# A nanobody against the RNA-binding protein KhpA

The starting design is a nanobody that sits against the helices of KhpA, using its framework as well as its three CDR loops. All structures and outcomes here are computed, with effects on binding inferred from modelled complexes rather than measured.

The target: MTMKMLVETIVKPLVDHPGDVKVTQELCNGEIKYRLTVHPEDVGKVIGKQGKVAKAIRMLLYSVGHHNDENVTLEIQ

The starting binder: QVQLQESGGGSVQPGGSLTLSCAASGYSVRRAINGWFRQAPGKENEGVAAISIYEGTTTYADSVKGRFTISRDNAKDTVYLRMNSLKPEDTAIYYCASIYVSREEQTVDIYWGQGTQVTVSS

Predicted complex (target, then binder):
């Protein structure tokens, strides 16, 4: 199981267009960047009230990857 | 109030088997995505297996496919990881996690267990 698949599994129940959910991962110069793409109408649902959903997803990604002295980031589009 | 408690860890020889349990209290496991993660000394935390809410679809890390099975007993609010054909590289602390996704409240809540040690050595 990859973190990509886990993030998709979390996000799909939250959105109106689950087929448009896509997660990509890039490793660049010691940084792991995750990019979550959703339908434009669903962006607010993935951010959640006061950013709580996005924060939960970022905390999960950080918990998995932080021990490599690498920054882990999540961009939501 | 929500608590996850792992059990079933221990030491086994290569080729052996163990079944880990994750008992949940304070919520119902059928309404969460349930997963197992592991961290070996000096390595990254790794997702091992997950079981989804709706269809009970299971997914596995490539390193454990065919050897490990995740399952869920909704009546007992317990998630299991049956590990067969264990190898030295499976040695790690294993954590269960429950991820509760609420569309109505627009929330995601993640709960972690304390971890249980699995050691595979001759």
């Amino acid at each position: 199981m990859t973190m990509k698949m886990l993030v998709e599994t979390i996000v799909k129940p939250l959105v109106d267009h689950p087929g448009d959910v896509k997660v990509t991962q890039e490793l660049c110069n010691g940084e792991i960047k995750y990019r979550l793409t959703v339908h434009p109408e669903d962006v607010g649902k993935v951010i959640g009230k006061q950013g709580k959903v996005a924060k939960a997803i970022r905390m999960l990604l950080y918990s998995v990857g932080h021990h490599n002295d690498e920054n882990v980031t999540l961009e939501i589009q | 109030q929500v608590q996850l408690q792992e059990s079933g860890g221990g030491s086994v020889q290569p080729g052996g088997s163990l079944t880990l349990s994750c008992a949940a209290s304070g919520y119902s496991v059928r309404r969460a995505i349930n997963g197992w993660f592991r961290q070996a000394p000096g390595k990254e935390n790794e997702g091992v297996a997950a079981i989804s809410i709706y269809e009970g679809t299971t997914t596995y890390a490539d390193s454990v496919k065919g050897r490990f099975t995740i399952s869920r007993d909704n009546a007992k609010d317990t998630v299991y990881l049956r590990m067969n054909s264990l190898k030295p590289e499976d040695t790690a602390i294993y954590y269960c996690a429950s991820i509760y996704v609420s569309r109505e409240e627009q929330t995601v809540d993640i709960y972690w267990g304390q971890g249980t040690q699995v050691t595979v050595s001759s």

Numbering is sequential along each chain and follows no antibody scheme. The binder's Ile33, Ile99 and Val101 cover a largely hydrophobic strip of the target formed by Leu6, Thr9, Ile10 and Leu14, while its Arg103 pairs with the target's Asp16. Each mutant is made from the best binder so far, called the reference, and compared with it.

## In and around CDR3

What does asparagine in place of Gln106 do? The mutant is predicted to bind more tightly and becomes the reference. Glutamine only grazes the target's Lys45, Gly48, Lys49 and Val53, whereas asparagine rests against Lys45 and hydrogen-bonds to its backbone, suggesting that the shorter amide is better placed. Elsewhere, the binder's Gln39 and Arg103 gain hydrogen bonds to the target's His67 and Pro13 backbone respectively, and its Val108 loses the target's Val53.

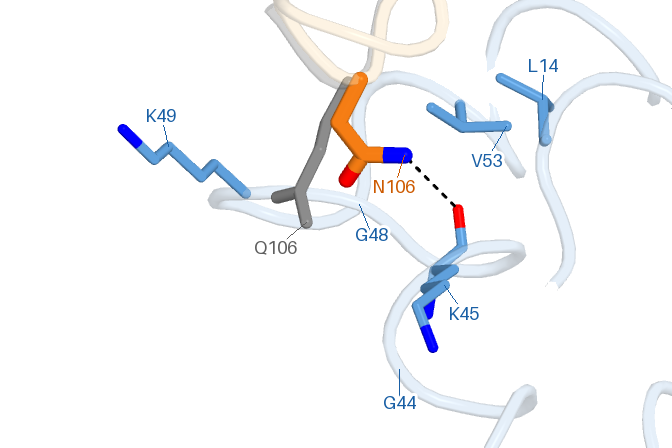
Asparagine (orange) in place of Gln106 (gray), with target residues including Lys45, Gly48 and Val53 in blue. Each close-up shows one of several predicted models, with close polar atoms joined by dashes; a bond that most other predictions lack is treated as absent in the text.

What about threonine in place of Arg31, together with leucine in place of Tyr100? The pair is predicted to be advantageous, and both mutations are carried forward. Neither position, in CDR1 and CDR3 respectively, has a consistent target contact before or after, and the binder's Gln39 lets go of the target's His67. The contacts do not explain the gain, and neither mutation can be credited alone.

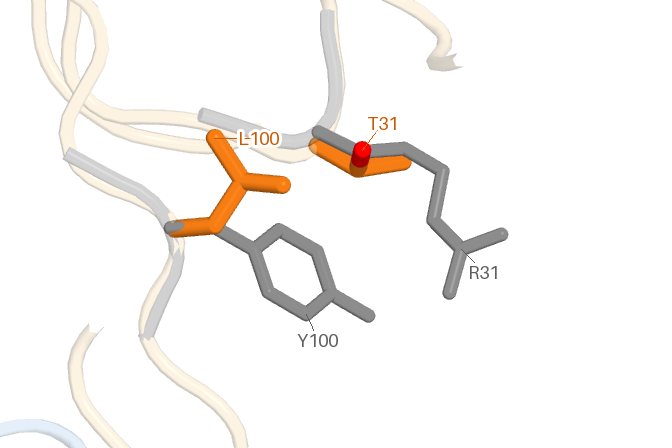
Threonine in place of Arg31 and leucine in place of Tyr100, with no target residue near enough to draw.

How does leucine fare in place of Ile99? By the model, this mutant is far less likely to bind. Isoleucine lies against the target's Leu6 and Ile10, but with leucine the complex cannot be placed reliably. The two side chains are isomers, so the position of the branch probably matters.

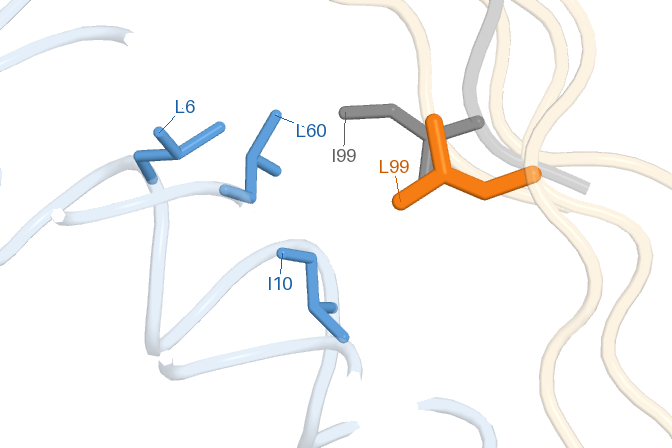
Leucine in place of Ile99, beside the target's Leu6, Ile10 and Leu60.

What follows from valine in place of Ser102? It is expected to reduce affinity sharply. Both side chains merely brush the target's Leu14, so the contacts leave the loss unexplained.

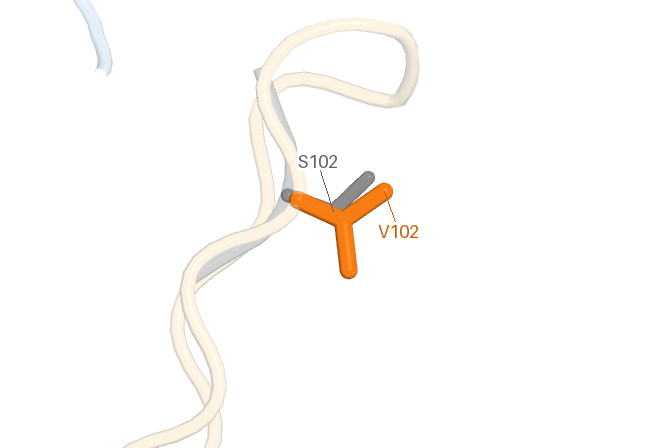
Valine in place of Ser102, with no target residue within drawing range.

And methionine in place of Ile99? Binding is predicted to be much weaker, although methionine still meets the target's Leu6 and Ile10. A flexible, unbranched chain may fit them less snugly than isoleucine does.

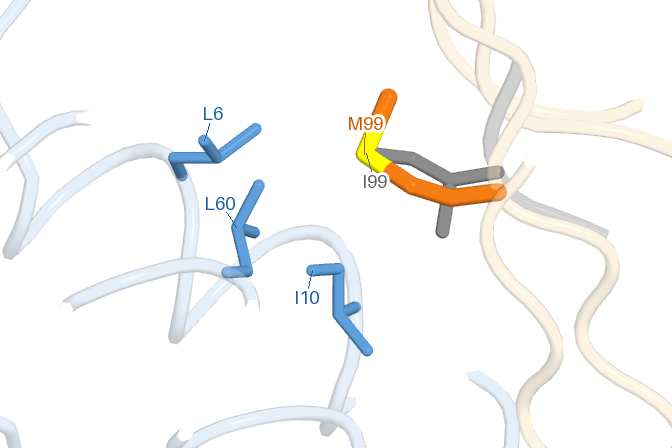
Methionine in place of Ile99, with the target's Leu6, Ile10 and Leu60.

## Along the target's first helix

What happens with proline in place of Ile33? The mutation is predicted to be very damaging. This CDR1 isoleucine covers the target's Thr9 and Ile10, and the proline mutant has no dependable binding arrangement. Proline offers less reach and lacks a backbone NH, so it may disturb both the contact and the local fold.

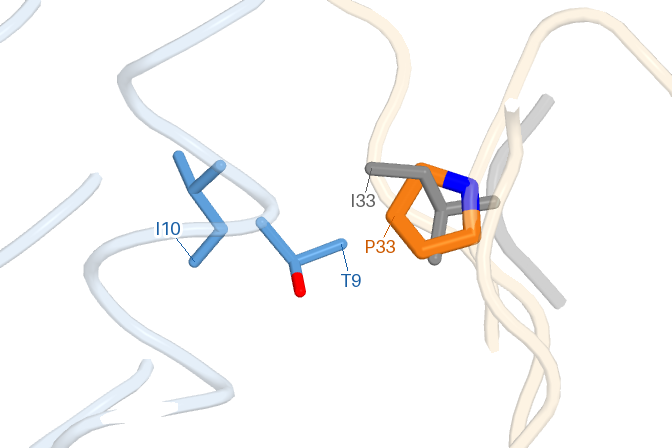
Proline in place of Ile33, near the target's Thr9 and Ile10.

What is the effect of glycine in place of Ala50? The mutant is predicted to bind more weakly. Alanine's methyl group in CDR2 sits against the target's Met1, which glycine scarcely reaches. Losing that small contact seems to outweigh a new hydrogen bond from the binder's Asn45 to the backbone of the target's Ser63.

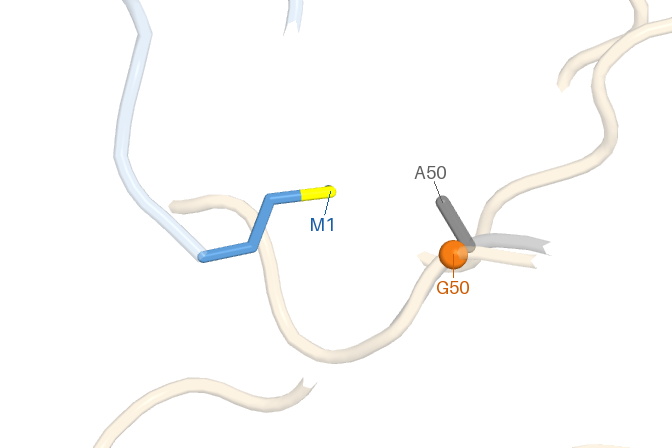
Glycine in place of Ala50, next to the target's Met1.

How about glutamine in place of Ile99? The model makes binding far less likely and finds no convincing placement for the mutant. A polar amide presumably makes a poor partner for the target's Leu6 and Ile10, which isoleucine meets with hydrocarbon alone.

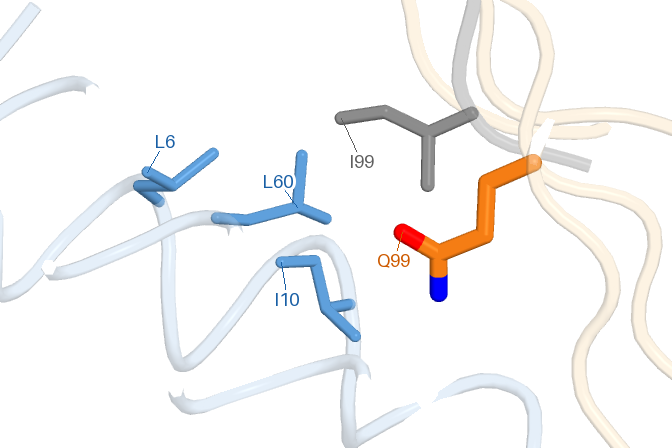
Glutamine in place of Ile99, alongside the target's Leu6, Ile10 and Leu60.

What comes of alanine in place of Ile53? It is expected to enhance affinity, and it joins Thr31, Leu100 and Asn106 in the reference. The CDR2 isoleucine only skims the target's Pro13, and alanine makes no lasting contact. Trimming little-used bulk may help, but the contacts show no clear cause.

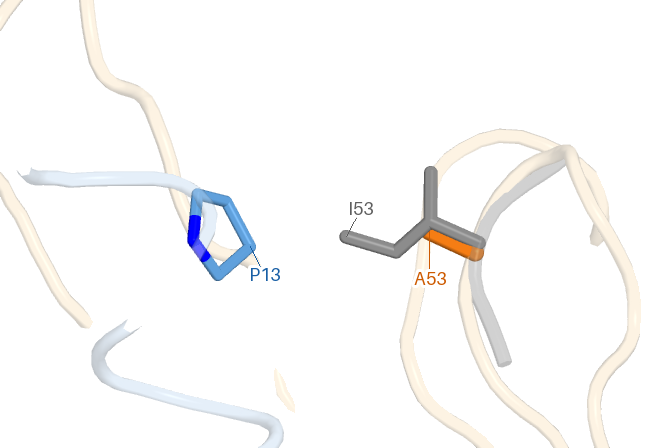
Alanine in place of Ile53, with the target's Pro13.

How does the design respond to isoleucine in place of Val101? It is predicted to bind much more weakly. Isoleucine keeps valine's contacts with the target's Ile10 and Leu14 and adds Pro13. The extra carbon may crowd an already close fit, so touching more residues need not help.

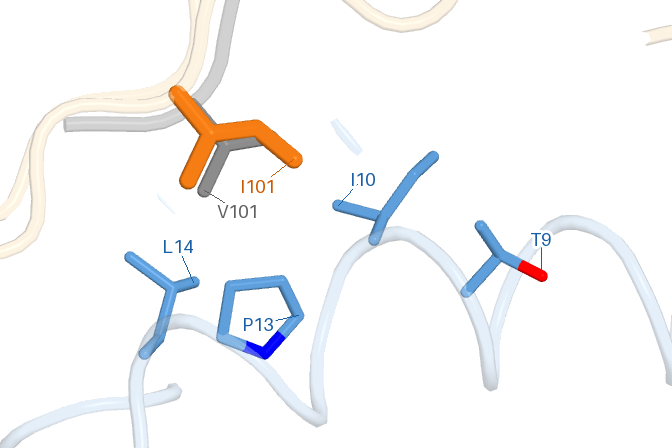
Isoleucine in place of Val101, among the target's Thr9, Ile10, Pro13 and Leu14.

## Around the target's Lys45

What does histidine in place of Asn106 bring? A large drop in affinity is expected. The hydrogen bond and close contact with the target's Lys45 disappear, leaving only glancing contact with its Gly48 and Val53. Like the original glutamine, histidine may be too large to line up with that backbone.

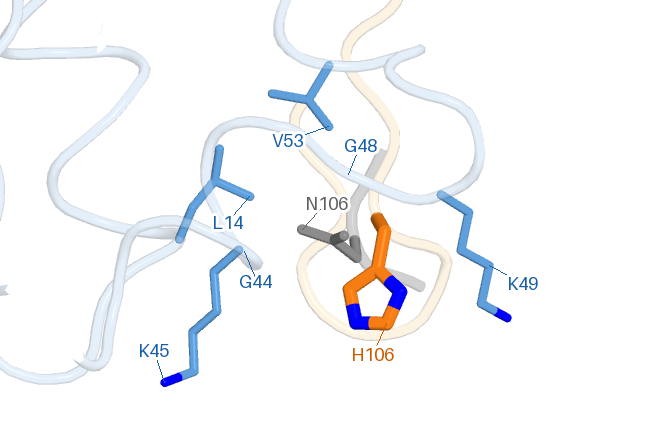
Histidine in place of Asn106, with target residues including Lys45, Gly48 and Val53.

What if methionine stands in place of Arg103? This is predicted to be severely damaging. Arginine forms a salt bridge with the target's Asp16 and a hydrogen bond to the backbone of its Val15, while the mutant's position on the target is uncertain. Those bonds appear to matter more than any repulsion between arginine and the target's nearby Lys45.

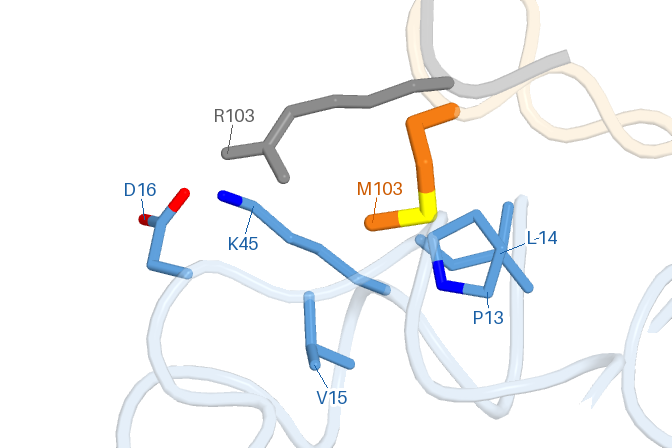
Methionine in place of Arg103, laid onto the reference's pose, with the target's Pro13, Leu14, Val15, Asp16 and Lys45.

## CDR1 and CDR3 across the helix and its adjoining loop

How does tyrosine do in place of Ile33? The mutant is far less likely to bind, by the model. Where isoleucine fits against the target's Thr9 and Ile10, tyrosine yields no trustworthy complex, perhaps because its ring is too bulky.

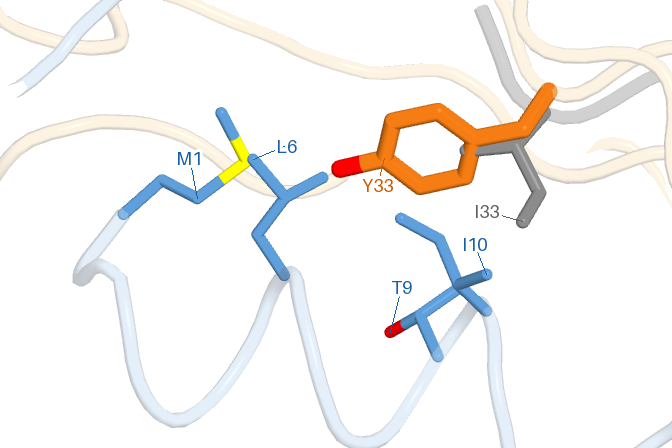
Tyrosine in place of Ile33, near the target's Met1, Leu6, Thr9 and Ile10.

And valine in place of Ile33? Much weaker binding is predicted. Valine keeps the target's Thr9 but loses its Ile10. The binder's Ile99 also parts from the target's Leu6, and its Arg103 no longer lies near the target's Lys45. One carbon fewer seems enough to shift how the binder sits.

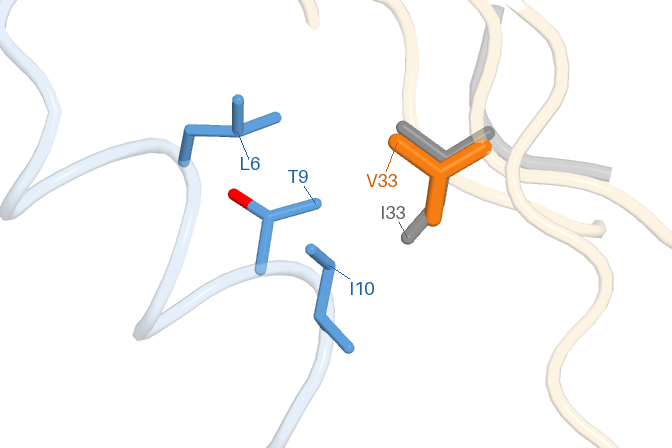
Valine in place of Ile33, beside the target's Leu6, Thr9 and Ile10.

What results from isoleucine in place of Arg103? It is expected to reduce affinity greatly, and no well-defined complex emerges. Like methionine, isoleucine cannot supply arginine's bonds to the target's Asp16 and Val15 backbone, which probably accounts for the loss.

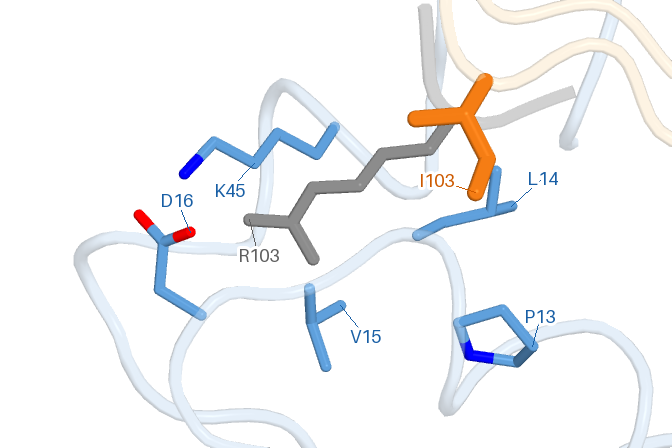
Isoleucine in place of Arg103, with target residues including Val15, Asp16 and Lys45.

What about valine in place of Ile99, combined with alanine in place of Val101? Together they are predicted to be highly damaging, and the model cannot settle on a complex. The original pair spans the target's Leu6, Ile10 and Leu14. Shortening both may leave that strip poorly covered, though their separate effects are unknown.

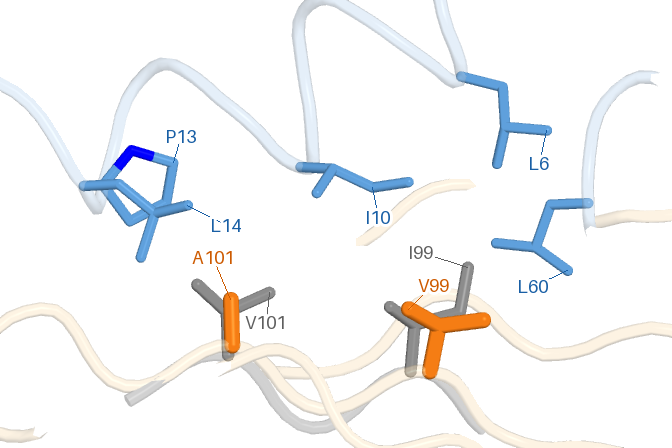
Valine in place of Ile99 and alanine in place of Val101, with target residues including Leu6, Ile10 and Leu14.

## The whole interface

The best design carries threonine in place of Arg31, alanine in place of Ile53, leucine in place of Tyr100 and asparagine in place of Gln106. By the model, it is far more likely to bind than the starting design, and its interface is predicted with confidence.

Its sequence: QVQLQESGGGSVQPGGSLTLSCAASGYSVRTAINGWFRQAPGKENEGVAAISAYEGTTTYADSVKGRFTISRDNAKDTVYLRMNSLKPEDTAIYYCASILVSREENTVDIYWGQGTQVTVSS

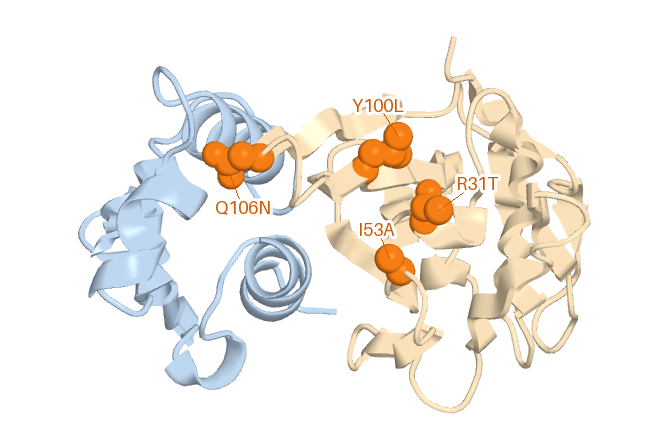
The final complex, with the target pale blue, the binder pale orange and the side chains that differ from the start as orange spheres.

The predictions favor closely sized, beta-branched hydrophobic side chains against the target's first helix: isoleucine at binder positions 33 and 99, and valine at 101. Beside them, they favor Arg103 for the target's Asp16 and Val15 backbone, and Asn106 for the backbone of its Lys45. The binder's Ala50 covers the target's Met1. Its Phe37, Val108, Ile110 and Trp112 extend the hydrophobic contact toward the target's Ala56, Leu60 and Val64, though these positions are untested.

Apart from Asn106, the predicted gains come at positions with little or no target contact. The predictions argue against enlarging, shrinking or reshaping the binder's central hydrophobic residues, putting a polar group at 99, or giving up the polar bonds at 103 and 106. They also disfavor glycine at 50 and valine at 102.